# Antibody recognition of an acidic surface on a carrier domain-containing protein

A surface that mixes carboxylates with exposed hydrophobic side chains poses a double problem: a binder must cover the nonpolar groups without leaving the neighbouring charges stripped of water and unpaired. The target here, a carrier domain-containing protein from Actinomycetes, presented such a surface across a loop and its flanking helices. All structures and effects on binding described below were computed, not measured.

Target sequence: MTQTPSAEQISTRVRNTLRSVLGEALDAVADADELRERLGDRFDSLRAVECITRIEEEFGIEVDFVGHDVRYEFASLERIARFVNWQLEDQRAVEGSTAGGH

Starting antibody Fv: VH: EVQLVESGGGLVQPGGSLRLSCAASGFRFSKFSMNWVRQAPGKGLEWVGQIRTKLYDSTTHYAESVKGRFTISRDDSKNSLYLQMNSLKTEDTAVYYCARGPTRKAPANYWGQGTTVTVSS VL: DIVMTQTPLSLSVTPGQPASISCKSSQSLVFLDVLQLLNWVLQKPGQSPQRLIYEASNRASGVPDRFSGSGSGTDFTLKISRVEAEDVGVYYCMQSLTLMTFGQGTKLEIK

Predicted complex (target, then binder):
Amino acid sequence: MTQTPSAEQISTRVRNTLRSVLGEALDAVADADELRERLGDRFDSLRAVECITRIEEEFGIEVDFVGHDVRYEFASLERIARFVNWQLEDQRAVEGSTAGGH
Amino acid sequence: EVQLVESGGGLVQPGGSLRLSCAASGFRFSKFSMNWVRQAPGKGLEWVGQIRTKLYDSTTHYAESVKGRFTISRDDSKNSLYLQMNSLKTEDTAVYYCARGPTRKAPANYWGQGTTVTVSS
Amino acid sequence: DIVMTQTPLSLSVTPGQPASISCKSSQSLVFLDVLQLLNWVLQKPGQSPQRLIYEASNRASGVPDRFSGSGSGTDFTLKISRVEAEDVGVYYCMQSLTLMTFGQGTKLEIK
């Protein structure tokens, strides 16, 4: 079974995944920046859906599809990374709890 | 793979109570919204309610026909979904399914086999 | 609440002939300006529902290409180009934009 990636590994993989969709323009975007504000027309609805798809594939997750939640969670690289980390966190928490055995 | 198994159905009188369970395996249960859907004998599918993930404070939503009488809960540590049914009526007679999601590509892709609730005098 | 209305509620079809089922929603099912969150499921006799079509027109894995979905906004159609005996059951449209709502179902039978 694959180890759960660290928060830093998740952030790196998120940026690389989105770069494959959005291109070099992403290189000037900070993790906390709102993608739509920084990229304008380059982060249109089709590209947003593709980004969601690529993230699902990259991390083996399925995004819970409530419209306003998806809009907030995919608004920035930072938010995407936090969402992915939360999606994977149960594996780390379970592993840590088992190992910790209080 | 993904499995959902409902249990707790049975015969109950009007006004009575019953608690259904759904045991999940084969996926990260805590990361998905979960639903109850029912089907009365000879009728179509009717959504009953949903519980969201802890990310969204496990918020619940209910069909108007059951609001105030039914309560959905989940125990992520046991990979289990529950339906507490109170003040049961004869029109609540149905097969009850638990269902994962929806997600974009798998809306209602995973369903249990159902558990039968009969409300009759 | 989003209301889903299917027509017809019943079909009786000669094997090899086409079938078409209409689904209308009380609200647009467009998400992110491009996704149509309308789904089709089939419940074969004695079975739990199974996925056929998602996002209005995408076939689920393992679904034969004689099934096709189309439509946008509030009007959607499921077509079966040549009905086979294994296609019998009840077809439901289902919206997944806000919670879940099913149409009334369309029972498909072979003549």
């Amino acid at each position: 079974m694959t180890q759960t990636p660290s928060a830093e590994q998740i952030s790196t993989r998120v940026r690389n995944t989105l770069r494959s969709v959005l291109g070099e323009a992403l290189d000037a975007v900070a993790d906390a920046d709102e993608l739509r504000e920084r990229l304008g027309d380059r982060f249109d609805s089709l590209r947003a859906v593709e980004c969601i798809t690529r993230i699902e594939e990259e991390f083996g997750i399925e995004v819970d599809f409530v419209g306003h939640d998806v809009r907030y969670e995919f608004a920035s690289l930072e938010r995407i990374a936090r969402f992915v980390n939360w999606q994977l966190e149960d594996q780390r928490a379970v592993e840590g709890s088992t190992a910790g055995g209080h | 793979e993904v499995q959902l198994v409902e249990s707790g159905g049975g015969l109950v009188q009007p006004g009575g109570s019953l608690r259904l369970s759904c045991a999940a395996s084969g996926f990260r249960f805590s990361k998905f919204s979960m639903n109850w859907v029912r089907q009365a004998p000879g009728k179509g599918l009717e959504w009953v309610g949903q519980i969201r993930t802890k990310l969204y404070d496990s918020t619940t939503h209910y069909a108007e026909s059951v609001k105030g009488r039914f309560t959905i809960s989940r125990d992520d540590s046991k990979n289990s979904l529950y339906l507490q049914m109170n003040s049961l009526k004869t029109e609540d007679t149905a097969v009850y399914y638990c269902a994962r999601g929806p997600t974009r590509k798998a809306p209602a892709n995973y369903w249990g086999q159902g558990t039968t609730v009969t409300v009759s005098s | 609440d989003i209301v889903m209305t299917q027509t017809p509620l019943s079909l009786s079809v000669t094997p090899g002939q086409p079938a078409s089922i209409s689904c209308k929603s009380s609200q647009s099912l467009v998400f992110l300006d491009v996704l149509q969150l309308l789904n089709w499921v089939l419940q074969k006799p004695g079975q739990s529902p199974q996925r056929l079509i998602y996002e209005a027109s995408n076939r689920a894995s393992g679904v034969p290409d004689r099934f096709s979905g189309s439509g946008s906004g509030t009007d959607f159609t499921l077509k079966i180009s040549r009905v086979e005996a294994e296609d019998v059951g009840v077809y439901y449209c289902m919206q997944s934009l806000t919670l879940m709502t099913f149409g009334q179902g369309t029972k498909l039978e072979i003549k």

Numbering is sequential along each chain. Binder residues are marked heavy or light; all others belong to the target. Each trial was made from, and compared with, the best design so far, called the reference.

## Heavy-chain contacts with the loop and flanking helices

With asparagine in place of heavy Arg28 and leucine in place of heavy Tyr56, the binder's predicted hold on the target loosened. The arginine had rested against Gln91 and the tyrosine against Asp69. The variant could not be placed reliably, leaving its new contacts unknown.

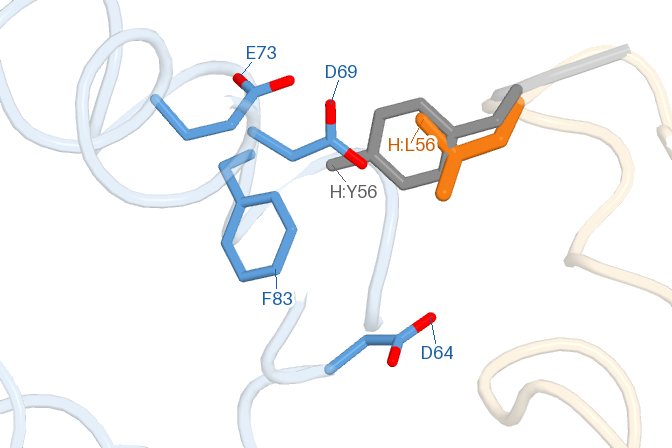
Leucine in place of heavy Tyr56, overlaid on the reference pose near Asp69 and Glu73, with the old side chain gray, the new one orange and target residues blue. Dashes in these pictures mark polar contacts in a single prediction; the text goes by what most predictions agree on, which may be fewer bonds.

Isoleucine in place of heavy Arg28 and arginine in place of heavy Lys31 rendered the binder less potent in predicted binding. The lysine, in CDR-H1, had formed a salt bridge with Asp90 and a hydrogen bond to the Trp86 backbone. Arginine kept that charge in a broader group, but no dependable pose showed how it fitted.

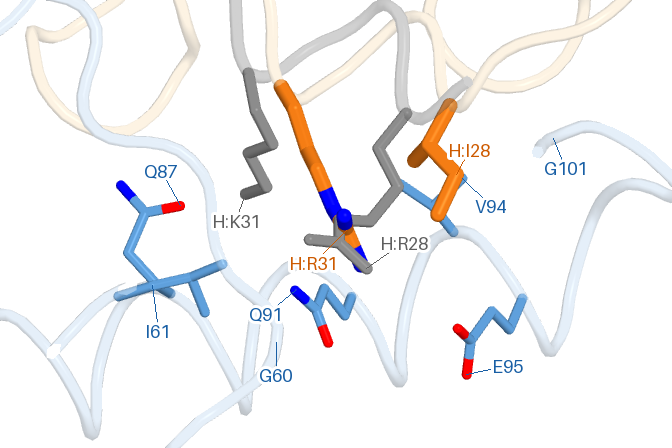
Arginine in place of heavy Lys31 and isoleucine in place of heavy Arg28, with Gln87 and Gln91.

Once histidine was put in place of heavy Ser33 and phenylalanine in place of heavy Arg104, the modelled interaction was undermined. The serine had hydrogen-bonded to Asp64, while the arginine had bonded to Thr53, paired with Glu56 and lain against Phe65. The new geometry was uncertain, but a phenyl ring could supply neither of the arginine's polar contacts.

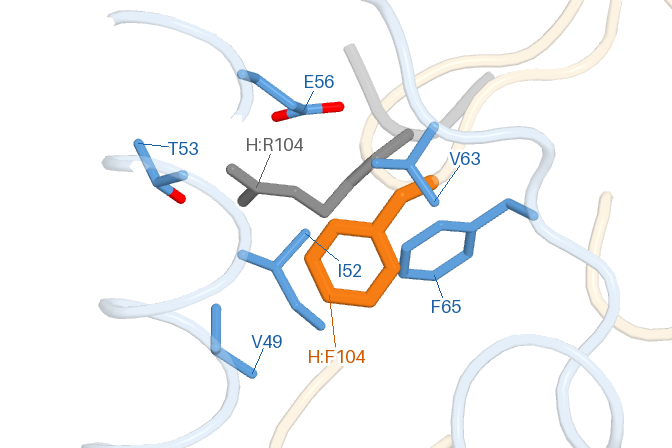
Phenylalanine in place of heavy Arg104, overlaid on the reference pose near Thr53, Glu56 and Phe65.

What methionine in place of heavy Lys31 and histidine in place of heavy Thr103 did to predicted binding was reduce it. Both original residues had engaged carboxylates, Asp90 and Glu62 respectively. No trustworthy pose emerged, although neutral methionine could not have kept the salt bridge.

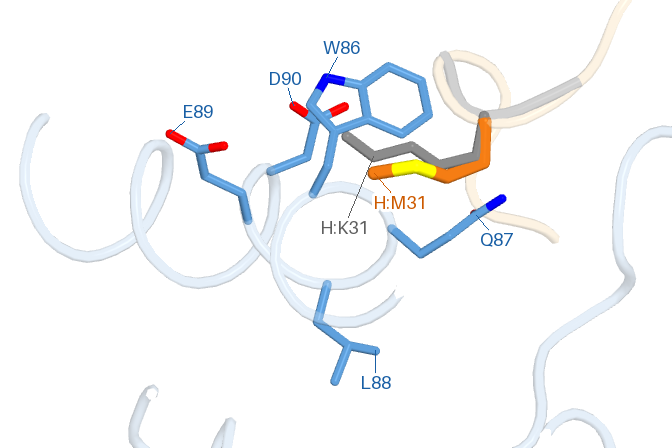
Methionine in place of heavy Lys31, overlaid on the reference pose near Trp86 and Asp90.

## The light-chain edge and its heavy-chain partners

Against the reference, tyrosine in place of both heavy Arg104 and light Phe31 was predicted to leave a poorer binder. Both original residues had touched Phe65, and the light-chain ring also met Gly67 and Val70. Losing the charge opposite Glu56 may again have mattered, though the binding mode was unresolved.

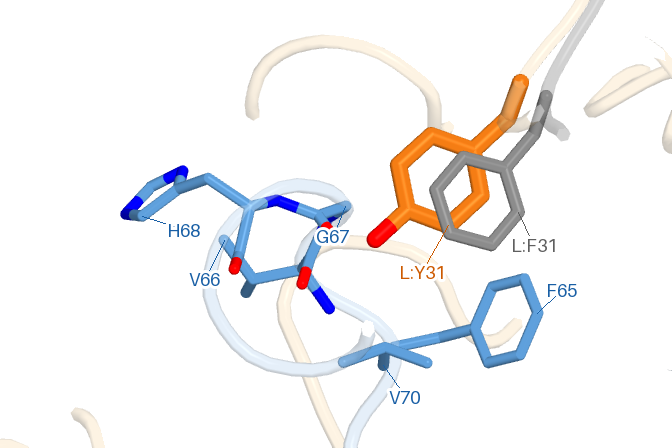
Tyrosine in place of light Phe31, overlaid on the reference pose near Phe65 and Val70.

With glycine in place of heavy Ser30 and serine in place of light Val34, the computed hold tightened. Glycine gave up a hydrogen bond to Asp90 and only grazed Trp86. The new serine brushed Ser45, Leu46 and Val49, where valine had packed. Elsewhere, the heavy Lys31 backbone gained a hydrogen bond to His68, heavy Tyr56 gained one to Glu73, and heavy Thr103 met Val63. The smaller residues may have let the antibody settle differently. Both changes were carried forward.

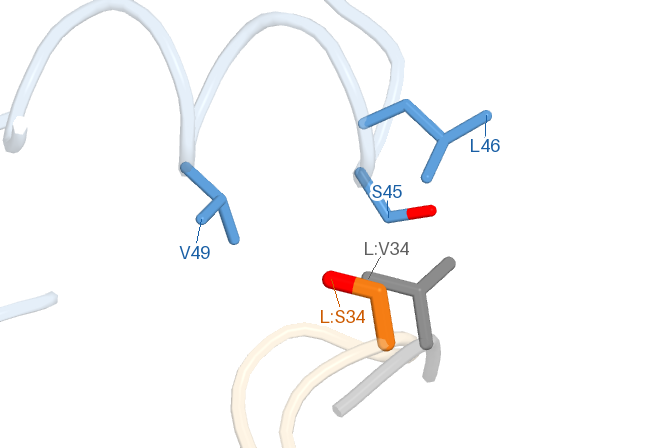
Serine in place of light Val34, with Ser45, Leu46 and Val49.

## The central loop and the Glu73 patch

Tyrosine in place of heavy Leu55 and leucine in place of heavy Pro102 rendered the binder far more potent in predicted binding. In CDR-H2, leucine had lain against Phe83 and Trp86; tyrosine kept Trp86 and added packing and a hydrogen bond with Glu73. In CDR-H3, the new leucine retained proline's contact with Val66 and formed a main-chain hydrogen bond with the Phe65 backbone, plausibly because it had the amide hydrogen that proline lacks. Their contributions were not separated, and both entered the reference.

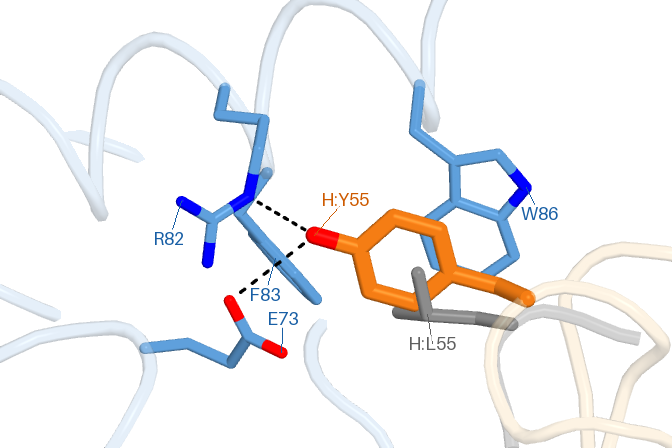
Tyrosine in place of heavy Leu55, with Glu73, Phe83 and Trp86.

Once tyrosine stood in place of heavy Ser33 and arginine in place of heavy Gly101, the modelled interaction was severely undermined. Arginine formed a salt bridge with Asp64, which glycine had scarcely reached, but tyrosine exchanged serine's hydrogen bonds to Asp64 for one to the Gly67 backbone. Heavy Arg28, heavy Gln50 and heavy Arg52 all lost bonds to the target backbone, suggesting that the added bulk displaced the antibody.

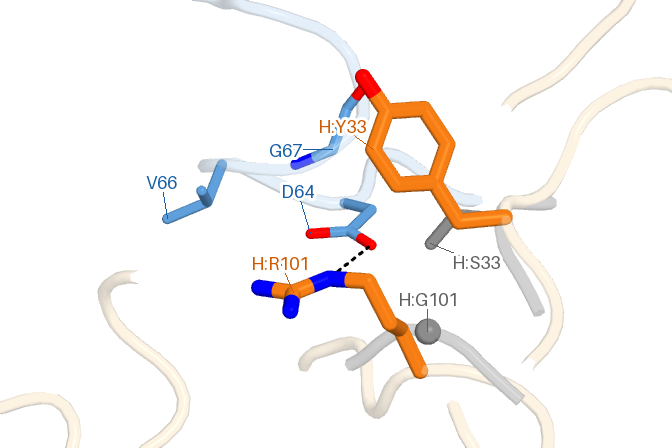
Tyrosine in place of heavy Ser33 and arginine in place of heavy Gly101, with Asp64, Val66 and Gly67.

The effect of arginine in place of heavy Lys31 and phenylalanine in place of heavy Tyr55 was to reduce predicted binding. Arginine engaged Gln87 but abandoned lysine's contacts with His68, Trp86 and Asp90. Phenylalanine lay against Glu73, Phe83 and Trp86, yet lacked the hydroxyl that had bonded to Glu73. Either loss could have been responsible.

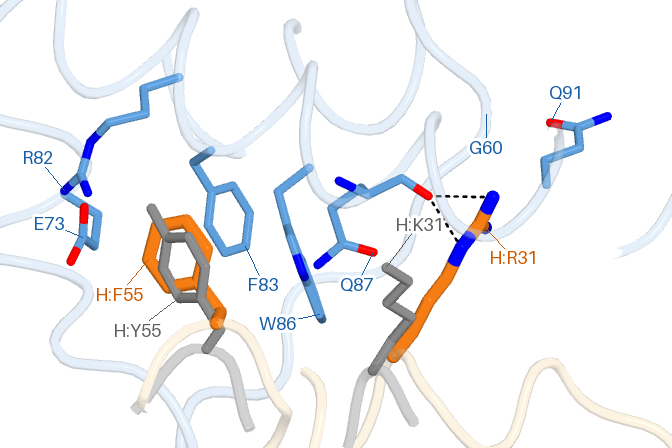
Arginine in place of heavy Lys31 and phenylalanine in place of heavy Tyr55, with Glu73, Trp86 and Gln87.

Against the reference, tyrosine in place of heavy Ser33 and tryptophan in place of light Leu35 were predicted to leave a much poorer binder. The serine had bonded to Asp64, and the leucine had covered Val49 and Phe65. Crowding by the larger rings was plausible, but no reliable structure confirmed it.

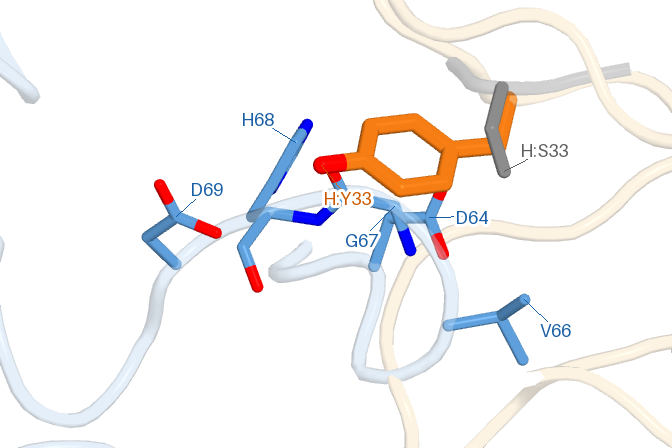
Tyrosine in place of heavy Ser33, overlaid on the reference pose near Asp64 and Gly67.

With threonine in place of heavy Tyr56 and arginine in place of heavy Lys105, the predicted hold loosened sharply. The tyrosine had spanned His68, Asp69 and Glu73, bonding to the Asp69 backbone and to Glu73, whereas the lysine merely skirted Glu56 and Glu57. Loss of the ring seemed the likelier cause, although the variant's placement was uncertain.

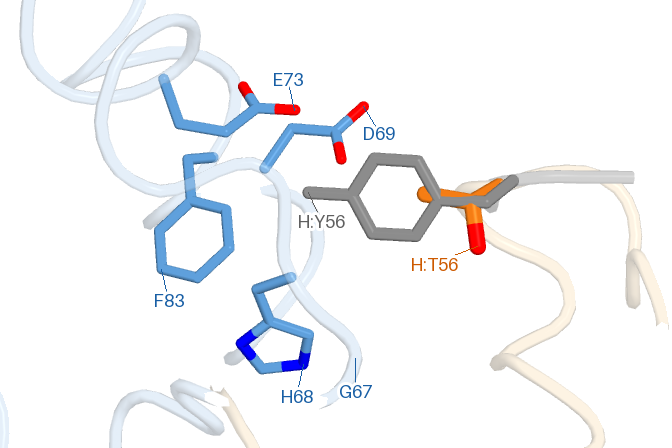
Threonine in place of heavy Tyr56, overlaid on the reference pose near His68, Asp69 and Glu73.

## Around Phe65 and Val66

Histidine in place of heavy Gln50 and valine in place of light Phe31 rendered the binder far less potent in computed binding. Histidine lost glutamine's hydrogen bond to the Val66 backbone. Valine only grazed Arg71, whereas phenylalanine had covered Phe65 and Val70. Heavy Arg52 also lost its salt bridge with Asp69. New contacts, including a salt bridge from light Asp33 to Arg36, apparently did not compensate.

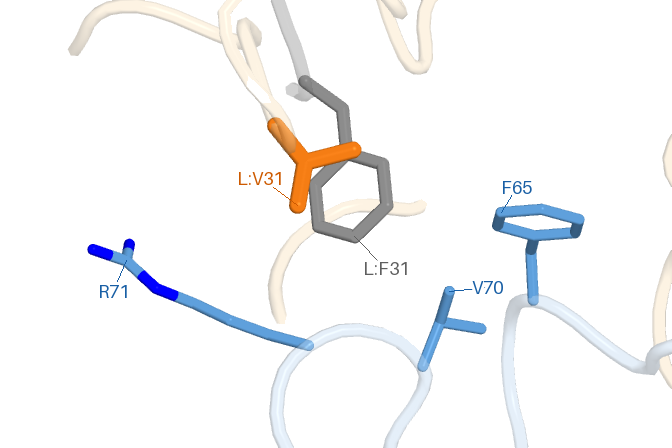
Valine in place of light Phe31, with Phe65, Val70 and Arg71.

Once valine was put in place of heavy Leu102 and glycine in place of heavy Arg104, the predicted interaction was greatly weakened. The leucine had engaged Phe65 and Val66, and the arginine Thr53 and Phe65. No pose was secure, but valine could in principle keep a backbone bond, whereas glycine removed an entire contacting side chain.

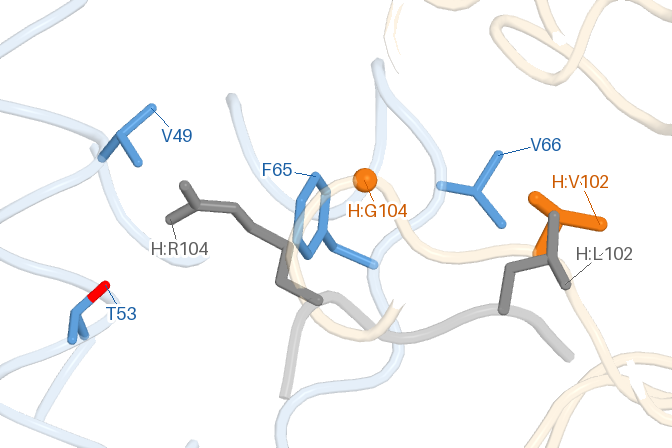
Valine in place of heavy Leu102 and glycine in place of heavy Arg104, with Thr53, Phe65 and Val66.

## The surrounding glutamates

What serine in place of heavy Tyr56 and arginine in place of heavy Lys105 did to modelled binding was reduce it greatly. The complex was poorly defined, but serine was probably too short to span His68, Asp69 and Glu73. Because the same arginine had accompanied threonine earlier, a penalty from that change could not be excluded.

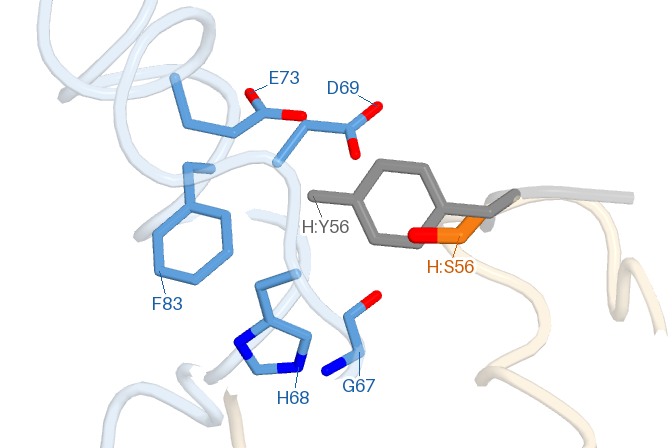
Serine in place of heavy Tyr56, overlaid on the reference pose near His68, Asp69 and Glu73.

Against the reference, leucine in place of heavy Phe32 and asparagine in place of heavy Lys105 were predicted to leave binding essentially unchanged. Leucine kept the contact with Asp64 but not Glu62, and asparagine lost lysine's marginal contacts. Gains elsewhere, including a bond from the heavy Leu102 backbone to Asp64, may have offset these losses. The changes were not retained.

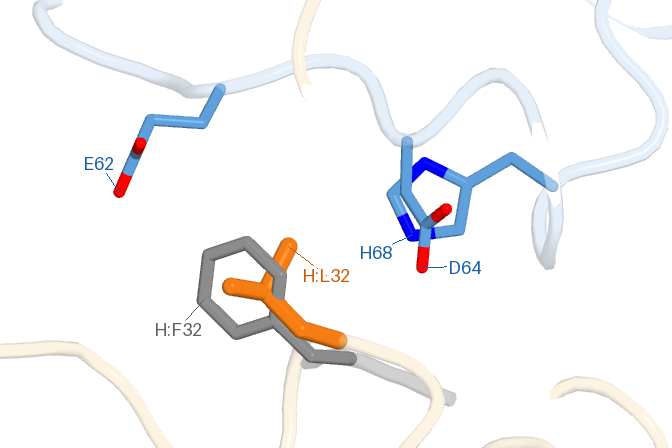
Leucine in place of heavy Phe32, with Glu62, Asp64 and His68.

With glutamate in place of heavy Tyr55 and phenylalanine in place of light Leu35, the computed hold loosened markedly. The arrangement was uncertain. Glutamate may have repelled Glu73 while forfeiting ring contact with Trp86, and phenylalanine may have crowded leucine's site against Val49 and Phe65.

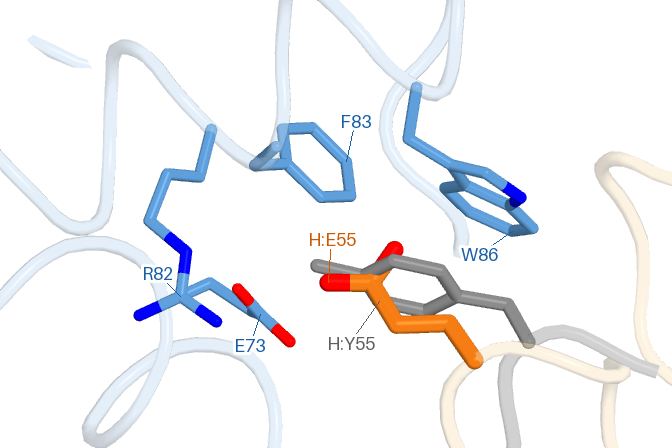
Glutamate in place of heavy Tyr55, with Glu73, Phe83 and Trp86.

Histidine in place of heavy Arg28 and threonine in place of heavy Arg100 rendered the binder less potent in predicted binding. Histidine lost the bond to the Gln87 backbone and only brushed Asp90 and Gln91. Threonine found no steady partner where arginine had paired with Glu62. Salt bridges from heavy Lys31 to Asp90 and heavy Arg52 to Asp69 also disappeared, suggesting a wider loss of charge pairing.

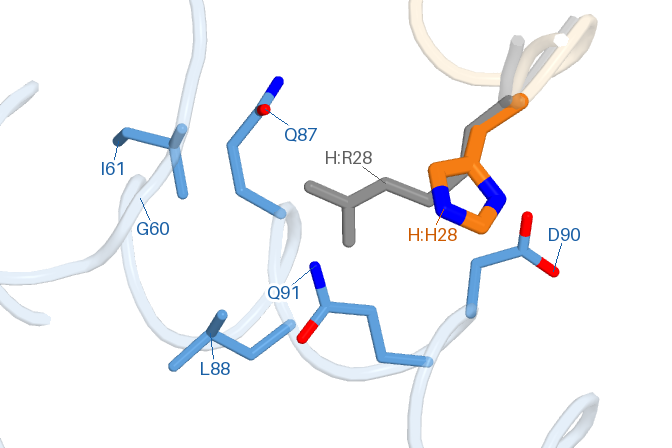
Histidine in place of heavy Arg28, with Gln87, Asp90 and Gln91.

## The interface as a whole

The best design carried heavy Gly30, heavy Tyr55, heavy Leu102 and light Ser34. It was predicted to bind far better than the starting antibody, through a confidently modelled interface.

Final antibody Fv: VH: EVQLVESGGGLVQPGGSLRLSCAASGFRFGKFSMNWVRQAPGKGLEWVGQIRTKYYDSTTHYAESVKGRFTISRDDSKNSLYLQMNSLKTEDTAVYYCARGLTRKAPANYWGQGTTVTVSS VL: DIVMTQTPLSLSVTPGQPASISCKSSQSLVFLDSLQLLNWVLQKPGQSPQRLIYEASNRASGVPDRFSGSGSGTDFTLKISRVEAEDVGVYYCMQSLTLMTFGQGTKLEIK

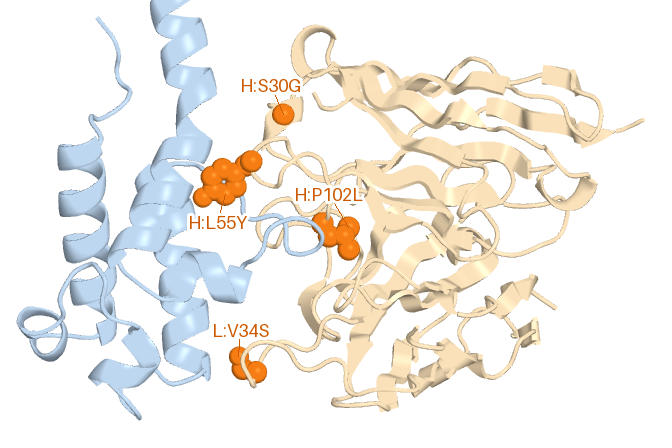
The final complex, with the target pale blue, the binder pale orange and side chains differing from the start as orange spheres.

Because all changes came in pairs, preferences at single positions remained inferences. The predictions favored cations facing the carboxylates: heavy Lys31 at Asp90, heavy Arg52 at Asp69 and heavy Arg100 at Glu62. Near Glu73, they favored rings bearing hydroxyls, as in heavy Tyr55 and heavy Tyr56. Along the central loop, they favored small, polar heavy Ser33 at Asp64, with heavy Gln50 and the main chain of heavy Leu102 bonding to the target backbone. Phe65 was best covered by aromatic light Phe31, aliphatic light Leu35 and the long side chain of heavy Arg104, while small residues suited heavy position 30 and light position 34. The predictions favored avoiding added bulk beside Asp64, an acidic side chain opposite Glu73, and the removal of contacting rings or paired positive charges.